# Side-chain replacements in a minibinder against a host attachment protein

This site poses a problem of mixed chemistry. A helix on the target, a host attachment protein from Gammaproteobacteria, offers small and hydrophobic residues with charged side chains close by. A binder has to cover the nonpolar surface while leaving those charges either a partner or access to water.

Target sequence: MAKIWILAAESSRAVIYAVESRVKPLKTVESFSHPEGRELEQDMISDRPGRAFDTTGLGGRHAMGKEVDPKRHEAQVFAKRLADRLDHGRTQGDFDQLMLVAPPAFLGLLRESLNDQTLKLVSQSVDKNLVQAGEQSIRDNLFA

Starting binder, 92 residues: QEKPFDLDDLEELKRMAKYVKRVLKKLEKKGDDEFALWFTKRFYEKILARIKALEEGEEGEETEELASLRRFAGRMSYQELIRFFNRMLSSQ

The two are predicted to dock like this:
Amino acid sequence: MAKIWILAAESSRAVIYAVESRVKPLKTVESFSHPEGRELEQDMISDRPGRAFDTTGLGGRHAMGKEVDPKRHEAQVFAKRLADRLDHGRTQGDFDQLMLVAPPAFLGLLRESLNDQTLKLVSQSVDKNLVQAGEQSIRDNLFA
Amino acid sequence: QEKPFDLDDLEELKRMAKYVKRVLKKLEKKGDDEFALWFTKRFYEKILARIKALEEGEEGEETEELASLRRFAGRMSYQELIRFFNRMLSSQ
């Protein structure tokens, strides 16, 4: 019998669910908060300190400073944290099938952070931010 | 089952680079999802770096950038990568 975990995640929040059956409510295994990742969405309205707008175009690096983006770094840190947690669950035998629900860019970071053994267990991915949409929306997108 | 995307196949890499460059240009034009743009540009740059390494005959050197590219794409087919980047254009 498959032991299924679902990770529903975005850059600042995530929840791991265990699937007990197709009809019973999902069991919350763990919830995660990474407030530092929330600043990614704020950047569409305001930029780094001292830069309200960046109009230099997408192909160029800023001539005036470092190219490291702290907000993208925080998303990578959070993706690594989640990947480590999933790897631990795998080694404990907590699941043998994994489903990922995340926006495309964060899903990409998750995949970069997962080791090969955990990636092998990913049976389905949904490219949506469903962290706050509730478990019914997650079920509808995974088990239609 | 479609075969996995081959990070050692120069022609396949060049096709992917061409496709992803088009996605990148569209994301730049829309301008409404900086995270998608950042990830897509980063992927494009990794593909270009891999092409350059293969053309220069650099065998066996596993940079962190190649390792991350392999973790992201190494179990995806070419078509799955196409679908992934198409979703970048239509994501909410």

Initially, binder helix 2 lays Phe35, Trp38 and Phe39 over a patch around target Ala105 and Leu109. Helix 3 sets Phe72 against target Gly108, while helix 4 covers target Pro104. Salt bridges link the binder to target Glu112, Asp116 and Asp127.

All structures and binding outcomes here come from computation, and none from measurement. Each candidate is compared with the parent, the best design so far, and its replacements are carried forward only if it becomes the new parent. Replacements are always in the binder.

## Glu28Met + Trp38Asp

What does Glu28Met + Trp38Asp do? It gives a far poorer predicted binder, with no reliable placement on the target. Binder Glu28 has no lasting contact, but Trp38 lies against target Arg72, Gln76 and Leu109. Trading that broad ring for a small carboxylate is the likelier cause, though the two changes are not separated.

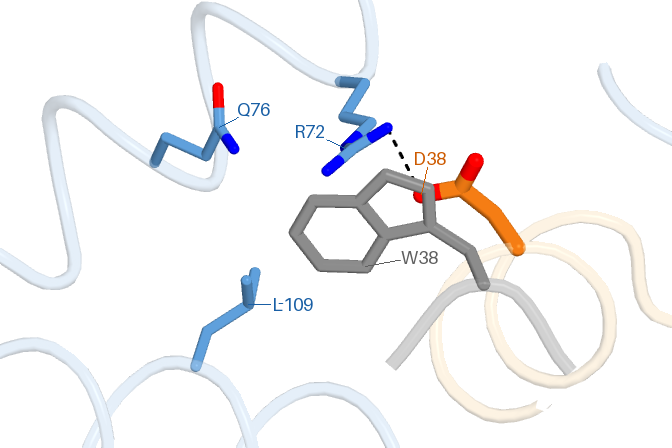
Trp38Asp is shown near target Arg72, Gln76 and Leu109, with the old side chain gray, the new one orange and target residues blue. Here and below, any dashes link polar atoms that lie close in one sampled model; the text goes by what most predictions agree on, which may be fewer bonds.

## Phe39Asn + Arg42Glu + Glu45Asn + Arg87Val

How does Phe39Asn + Arg42Glu + Glu45Asn + Arg87Val fare? Predicted affinity is much lower, and the docking becomes uncertain. Asn39 removes the ring covering target Ala105, Gly108 and Leu109, while Glu42 puts an acid where arginine pairs with target Glu112. Val87 cannot form the salt bridge to target Asp127. Any of these could contribute.

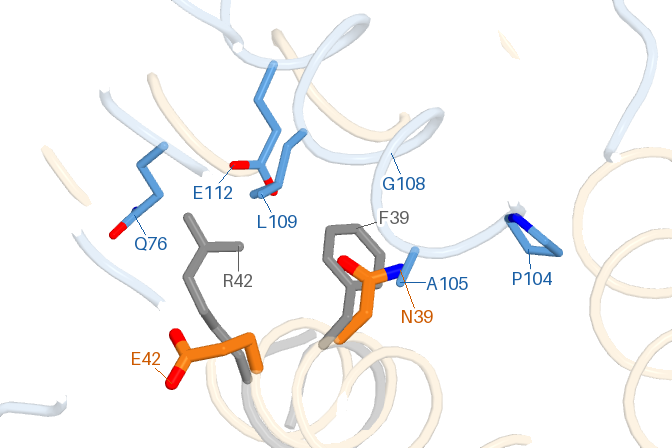
Phe39Asn and Arg42Glu are laid onto the parent's pose near target Ala105, Gly108, Leu109 and Glu112.

## Glu34Ile + Phe72Ala

What follows from Glu34Ile + Phe72Ala? Binding is predicted to weaken sharply, and no dependable complex emerges. The binder's loop residue Glu34 only grazes the target, whereas its Phe72 rests on target Gly108, Arg111 and Glu112. Alanine offers neither comparable packing nor a side-chain hydrogen bond, which may explain the loss.

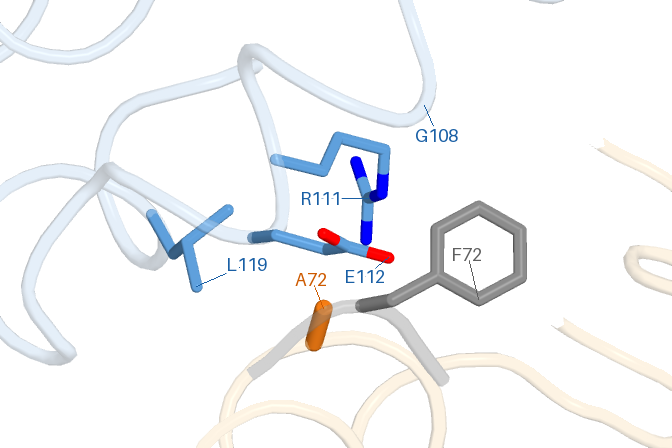
Phe72Ala is laid onto the parent's pose beside target Gly108, Arg111 and Glu112.

## Asp32Glu + Lys41Arg

Does Asp32Glu + Lys41Arg matter? Predicted affinity is about the same, so the parent stays. Both replacements preserve charge at the margins of the interface. Binder position 32 has no lasting contact either way, and position 41 merely brushes target His62 instead of Gly60.

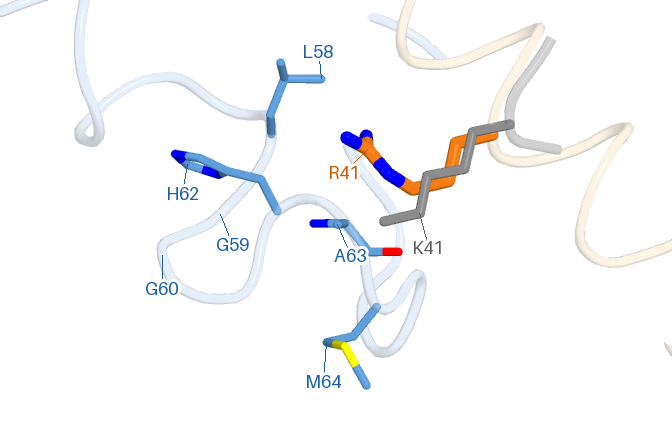
Lys41Arg appears beside target Gly60 and His62.

## Phe35His + Arg87Tyr

What comes of Phe35His + Arg87Tyr? This candidate is far inferior by the score and has no trustworthy pose. Binder Phe35 sits on target Arg72, Ala105, Phe106 and Leu109, a largely nonpolar surface that may suit polar histidine poorly. Tyr87 also removes the charge facing target Asp127, so the cause is unresolved.

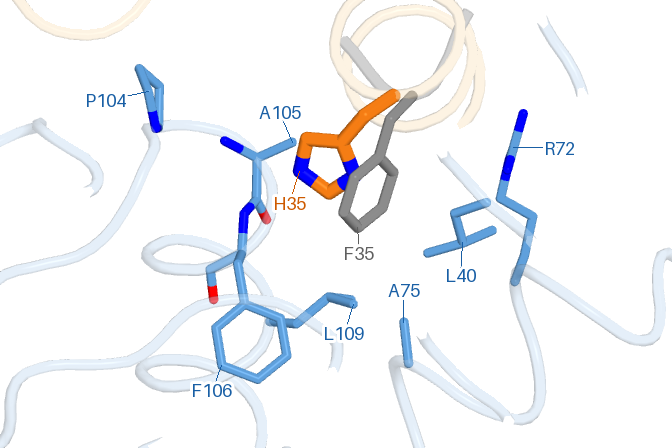
Phe35His is laid onto the parent's pose among target Arg72, Ala105, Phe106 and Leu109.

## Phe72Asn + Met88Ile

How does Phe72Asn + Met88Ile compare? It is a much poorer predicted binder, and its position on the target is unclear. Binder helix 3 loses its ring against target Gly108, while helix 4 exchanges the flexible methionine on target Pro104 and Ala105 for a stiffer, branched side chain. Neither replacement can be blamed alone.

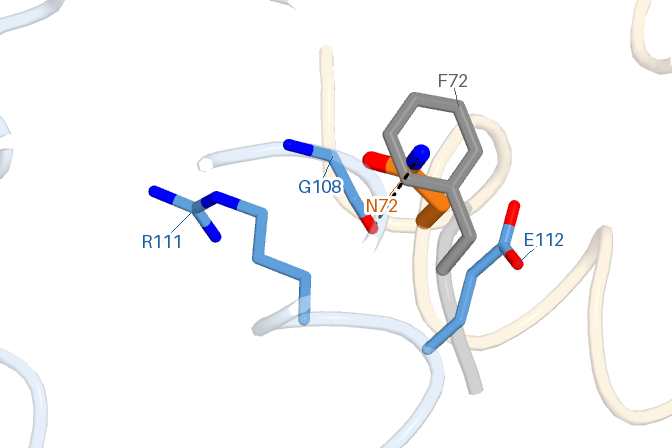
Phe72Asn is shown with target Gly108, Arg111 and Glu112.

## Asp33Glu + Glu34Asp + Phe39Glu + Glu45Asp

What is the effect of Asp33Glu + Glu34Asp + Phe39Glu + Glu45Asp? Predicted affinity is far lower, with no convincing binding mode. Three replacements swap one acid for another where there is little or no contact. Phe39Glu is the main suspect, since it would put a negative charge on target Leu109 and next to target Glu112.

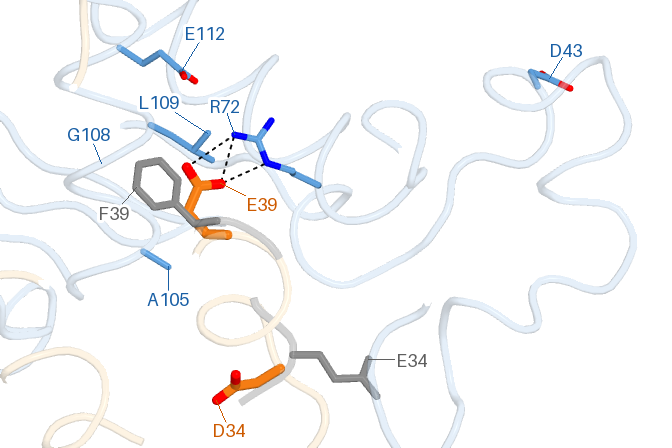
Phe39Glu and Glu34Asp are shown with target Asp43, Arg72, Ala105, Leu109 and Glu112.

## Leu37Glu

What does Leu37Glu do by itself? It is predicted to weaken binding. Neither side chain at this helix 2 position touches the target consistently, so the contacts do not explain the result. An effect on the binder's own fold is possible.

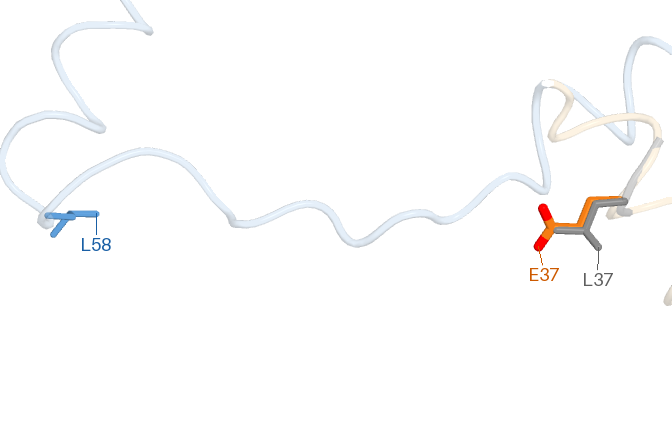
Leu37Glu is shown near target Leu58.

## Phe39Trp + Lys41Ala

Where does Phe39Trp + Lys41Ala leave the design? It is far inferior by the score. Binder Trp39 still covers target Ala105, Gly108, Leu109 and Glu112, and adds a hydrogen bond to Glu112. Ala41 grazes target Phe53 instead of Gly60. The binder shifts, however, perhaps to accommodate the larger ring. An added hydrogen bond does not guarantee a better fit.

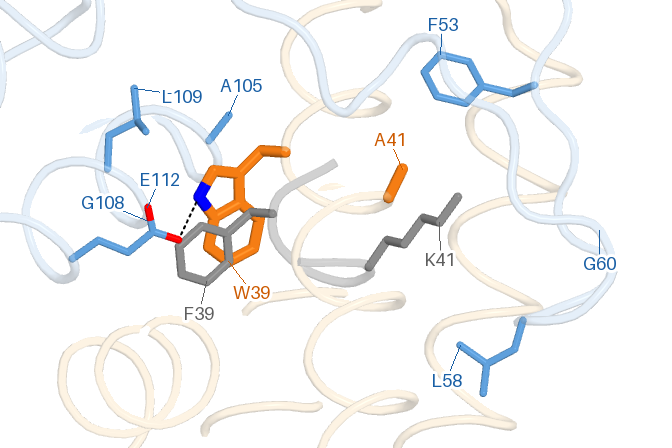
Phe39Trp and Lys41Ala appear with target Phe53, Gly60, Ala105, Leu109 and Glu112.

## Asp33Ser + Glu45Phe + Phe72Tyr + Arg75Lys

What happens with Asp33Ser + Glu45Phe + Phe72Tyr + Arg75Lys? The set is predicted to weaken binding greatly, leaving the complex ill defined. Tyr72 adds a hydroxyl to the ring lying on target Gly108, and Lys75 alters the reach of the charge paired with target Asp116. Both look conservative, but their effects cannot be separated from the two peripheral changes.

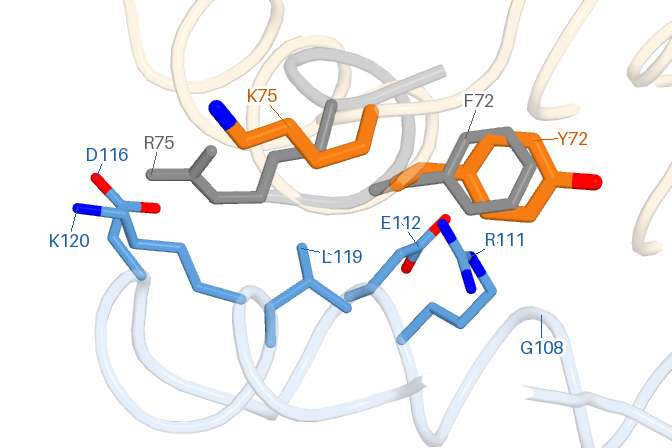
Phe72Tyr and Arg75Lys are shown near target Gly108, Arg111, Asp116 and Leu119.

## Glu45Asp + Lys46Asp + Arg71Glu + Phe84Trp

How does Glu45Asp + Lys46Asp + Arg71Glu + Phe84Trp turn out? Predicted affinity is much lower, and no pose is credible. Binder Lys46 forms a salt bridge with target Glu112, and Arg71 hydrogen-bonds to that residue's backbone. Making both acidic probably introduces repulsion. Trp84 also adds bulk near target Pro104.

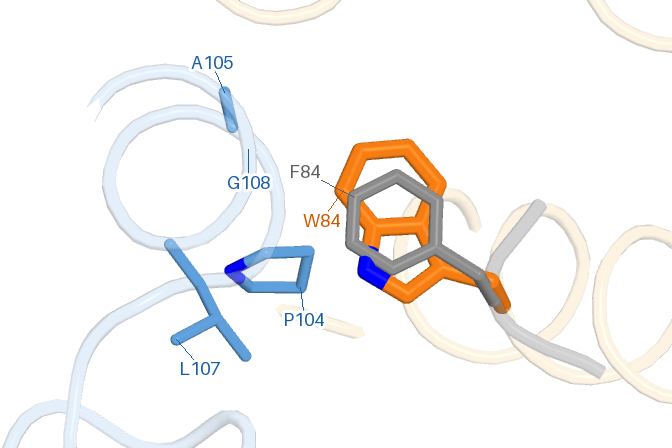
Phe84Trp is shown beside target Pro104, Leu107 and Gly108.

## Glu28Gln + Asp32Thr + Glu45Phe + Arg75Ser

What results from Glu28Gln + Asp32Thr + Glu45Phe + Arg75Ser? The candidate is a far poorer predicted binder, without a settled placement. Of the original residues, only Arg75 makes substantial contact, pairing with target Asp116 and lying on Leu119 and Lys120. Serine offers little nonpolar surface to that leucine, though the other replacements may also matter.

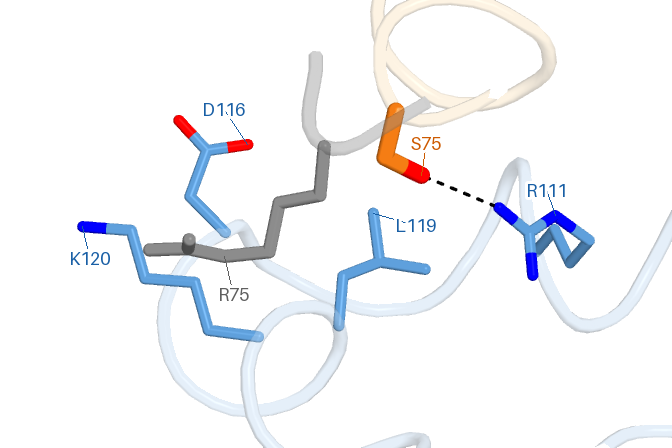
Arg75Ser appears with target Asp116, Leu119 and Lys120.

## Leu37Glu + Phe72Trp

What about Leu37Glu + Phe72Trp? The pair is far inferior by the score and cannot be placed with confidence. Leu37Glu alone carries a smaller penalty, which suggests that tryptophan adds its own. Its double ring may be too bulky for the space beside target Gly108, Arg111 and Glu112.

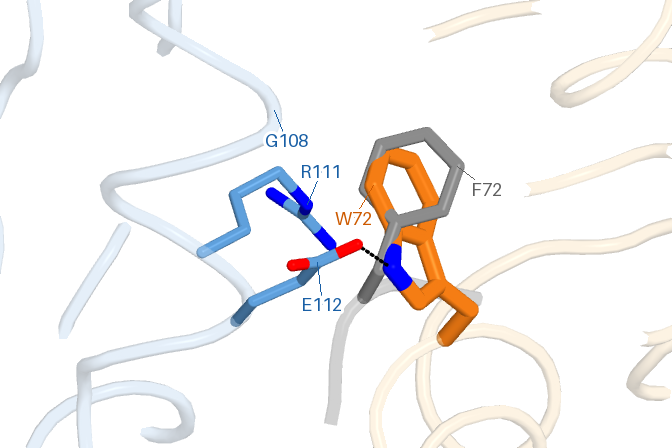
Phe72Trp is shown against target Gly108, Arg111 and Glu112.

## Glu34Asp + Leu37Ile + Phe39Tyr + Phe72Asp

How does Glu34Asp + Leu37Ile + Phe39Tyr + Phe72Asp perform? Binding is predicted to weaken severely, and the docking is unresolved. Both binder rings over target Gly108 change together: position 39 gains a hydroxyl, and position 72 becomes an acid near target Glu112. Burying those groups without suitable partners could be costly.

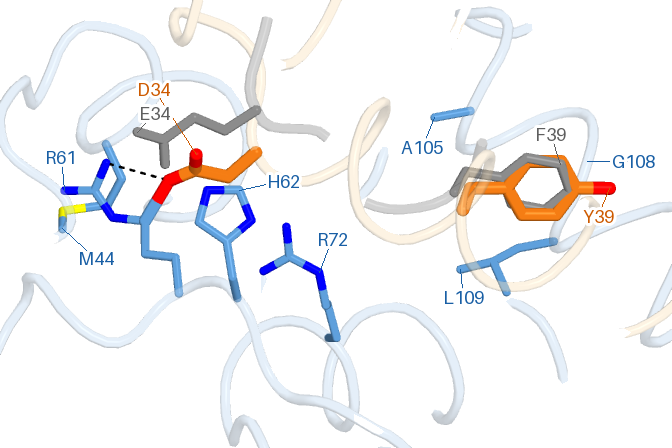
Phe39Tyr and Glu34Asp appear with target Arg72, Ala105, Gly108 and Leu109.

## Phe84Val

What does Phe84Val change? Predicted affinity is far lower. Binder Phe84 only skims target Pro104, Leu107 and Gly108, and valine skims Pro104 and Asp127, yet the whole binder moves. Its Arg71 gains contact with target Leu119, but Phe72 loses its packing on target Arg111 and Arg75 its bridge to target Asp116. The ring at 84 may therefore brace the interface despite touching it so lightly.

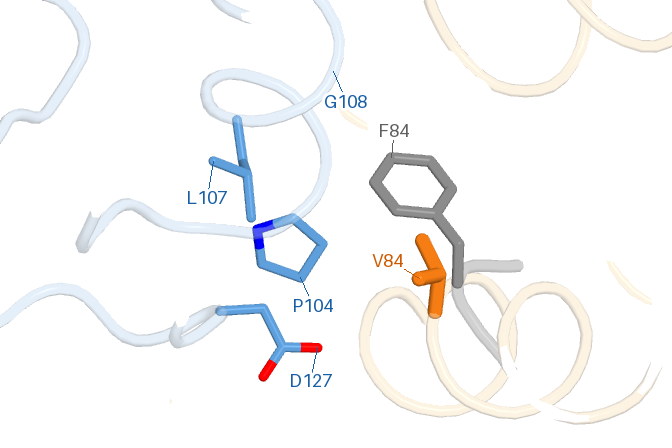
Phe84Val is shown with target Pro104, Leu107, Gly108 and Asp127.

## Lys46Tyr + Phe72Lys

What does Lys46Tyr + Phe72Lys yield? It is a much poorer predicted binder, with no reliable bound arrangement. Tyr46 gives up a salt bridge to target Glu112. Lys72 puts a flexible cation where the ring lies beside target Arg111, possibly repelling it. Their shares of the loss are unknown.

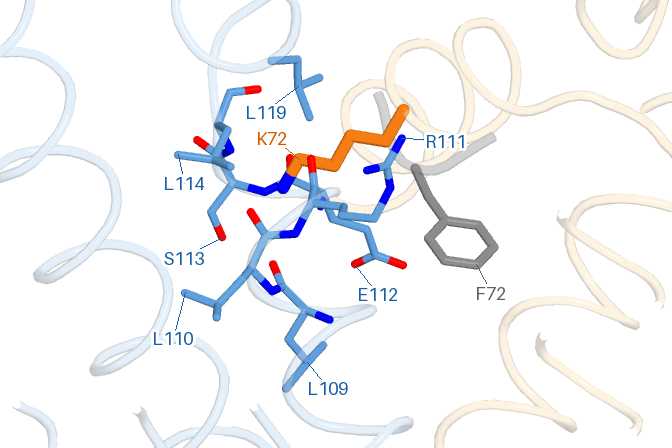
Phe72Lys is laid onto the parent's pose near target Arg111 and Glu112.

## Arg87Ser

How does Arg87Ser fare? It is predicted to strengthen binding, and this candidate becomes the parent. On binder helix 4, the salt bridge to target Asp127 gives way to a serine hydrogen bond with the same residue. Binder Phe84 now also presses against target Gly108. The shorter side chain may let the helix settle closer while still satisfying the carboxylate.

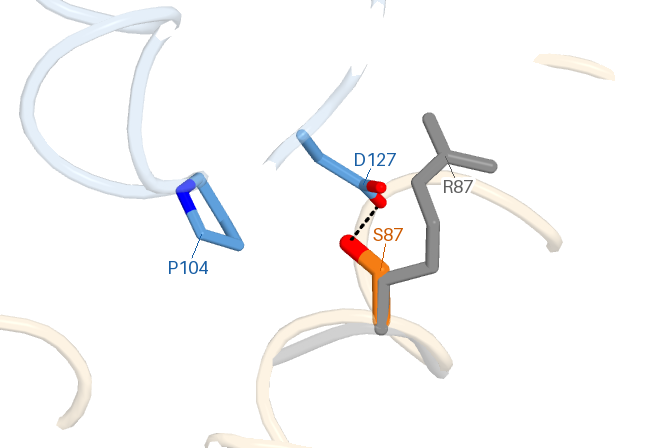
Arg87Ser is shown beside target Pro104 and Asp127.

## Phe35Leu + Glu65Asp + Ser68Met + Phe72Asn

What does Phe35Leu + Glu65Asp + Ser68Met + Phe72Asn do to this parent? The result is superior by the score, and all four replacements are carried forward.

Leu35 keeps nonpolar contact with target Ala75, Ala105 and Leu109, though it loses the ring's packing on target Arg72 and Phe106. Met68 lies against target Glu112, which serine only grazes, and Asp65 stays out of steady contact. Asn72 still packs against target Gly108 and Arg111, and now hydrogen-bonds to the Gly108 backbone.

Binder Arg71 moves its hydrogen bond from the backbone of target Glu112 to that of Leu114 and reaches Leu119, while Ser87 gains target Pro104. The salt bridges from binder Lys46 and Arg75 disappear. No single replacement can take the credit. Since Phe72Asn also occurs in the much poorer candidate with Met88Ile, its value may depend on its neighbors.

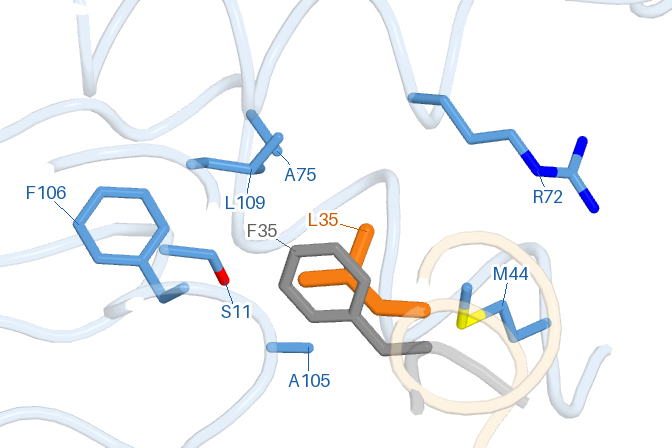
Phe35Leu is shown among target Arg72, Ala75, Ala105, Phe106 and Leu109.

## Glu34Asn + Arg75Val

What follows from Glu34Asn + Arg75Val? Predicted affinity is higher, and both replacements are kept. Val75 retains the packing on target Leu119 and drops the contact with Lys120, removing a positive charge near that lysine. Asn34, at a position previously out of steady contact, makes a backbone hydrogen bond to target Arg72. Binder Asp33 gains a backbone hydrogen bond and a salt bridge to the same arginine, and the Leu35 backbone bonds to target Glu39. Either the anchored loop or the relieved repulsion could account for the gain.

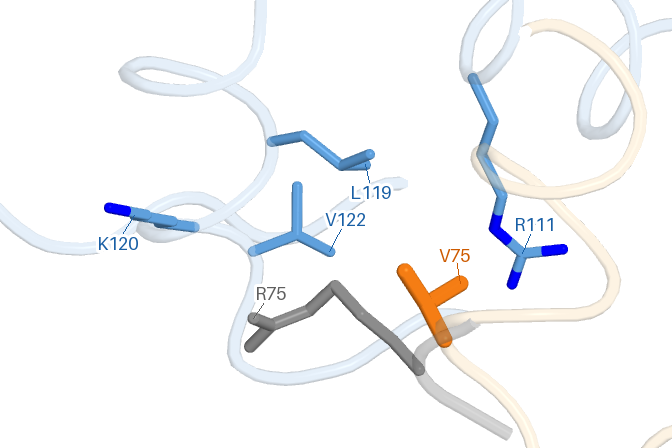
Arg75Val is shown near target Leu119 and Lys120.

## The final design

This last candidate is the best overall, a far better predicted binder than the start, with a confidently modelled interface. It carries Glu34Asn + Phe35Leu + Glu65Asp + Ser68Met + Phe72Asn + Arg75Val + Arg87Ser.

Final sequence: QEKPFDLDDLEELKRMAKYVKRVLKKLEKKGDDNLALWFTKRFYEKILARIKALEEGEEGEETEDLAMLRRNAGVMSYQELIRFFNSMLSSQ

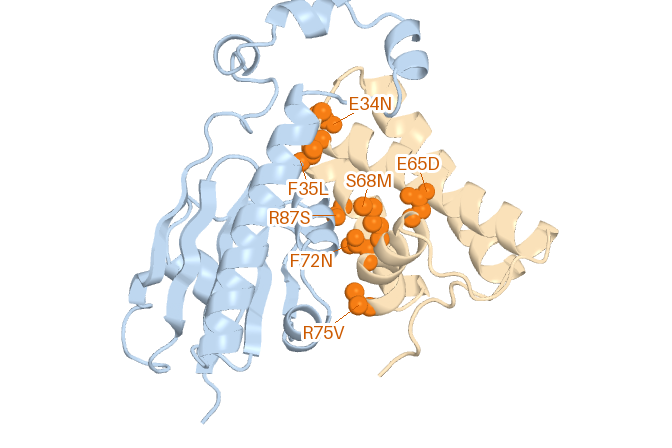
The final complex shows the target in pale blue and the binder in pale orange, with changed side chains as orange spheres.

## What this target wants from a binder

The predictions favor a hydrophobic center, with binder Leu35, Trp38 and Phe39 covering the patch around target Ala105 and Leu109. On helix 4, Phe84, Met88 and Ser91 cover target Pro104, and a small hydrogen-bonding side chain at 87 suits target Asp127.

Around that center, they favor well-placed polar partners: binder Arg42 for target Glu112, Arg71 for target Asp116 in the final model, and the Asp33–Asn34 loop for target Arg72. Binder Asn72 can bond to target Gly108 and Arg111, at least in a design that also has Leu35 and Met68. A compact nonpolar residue at 75 fits target Leu119.

The clearest things to avoid are Phe84Val and Leu37Glu, each unfavorable alone. Combined replacements also argue, less directly, against polar or charged residues at binder positions 35, 38 and 39, larger rings at 39 or 72, and acids facing target Glu112.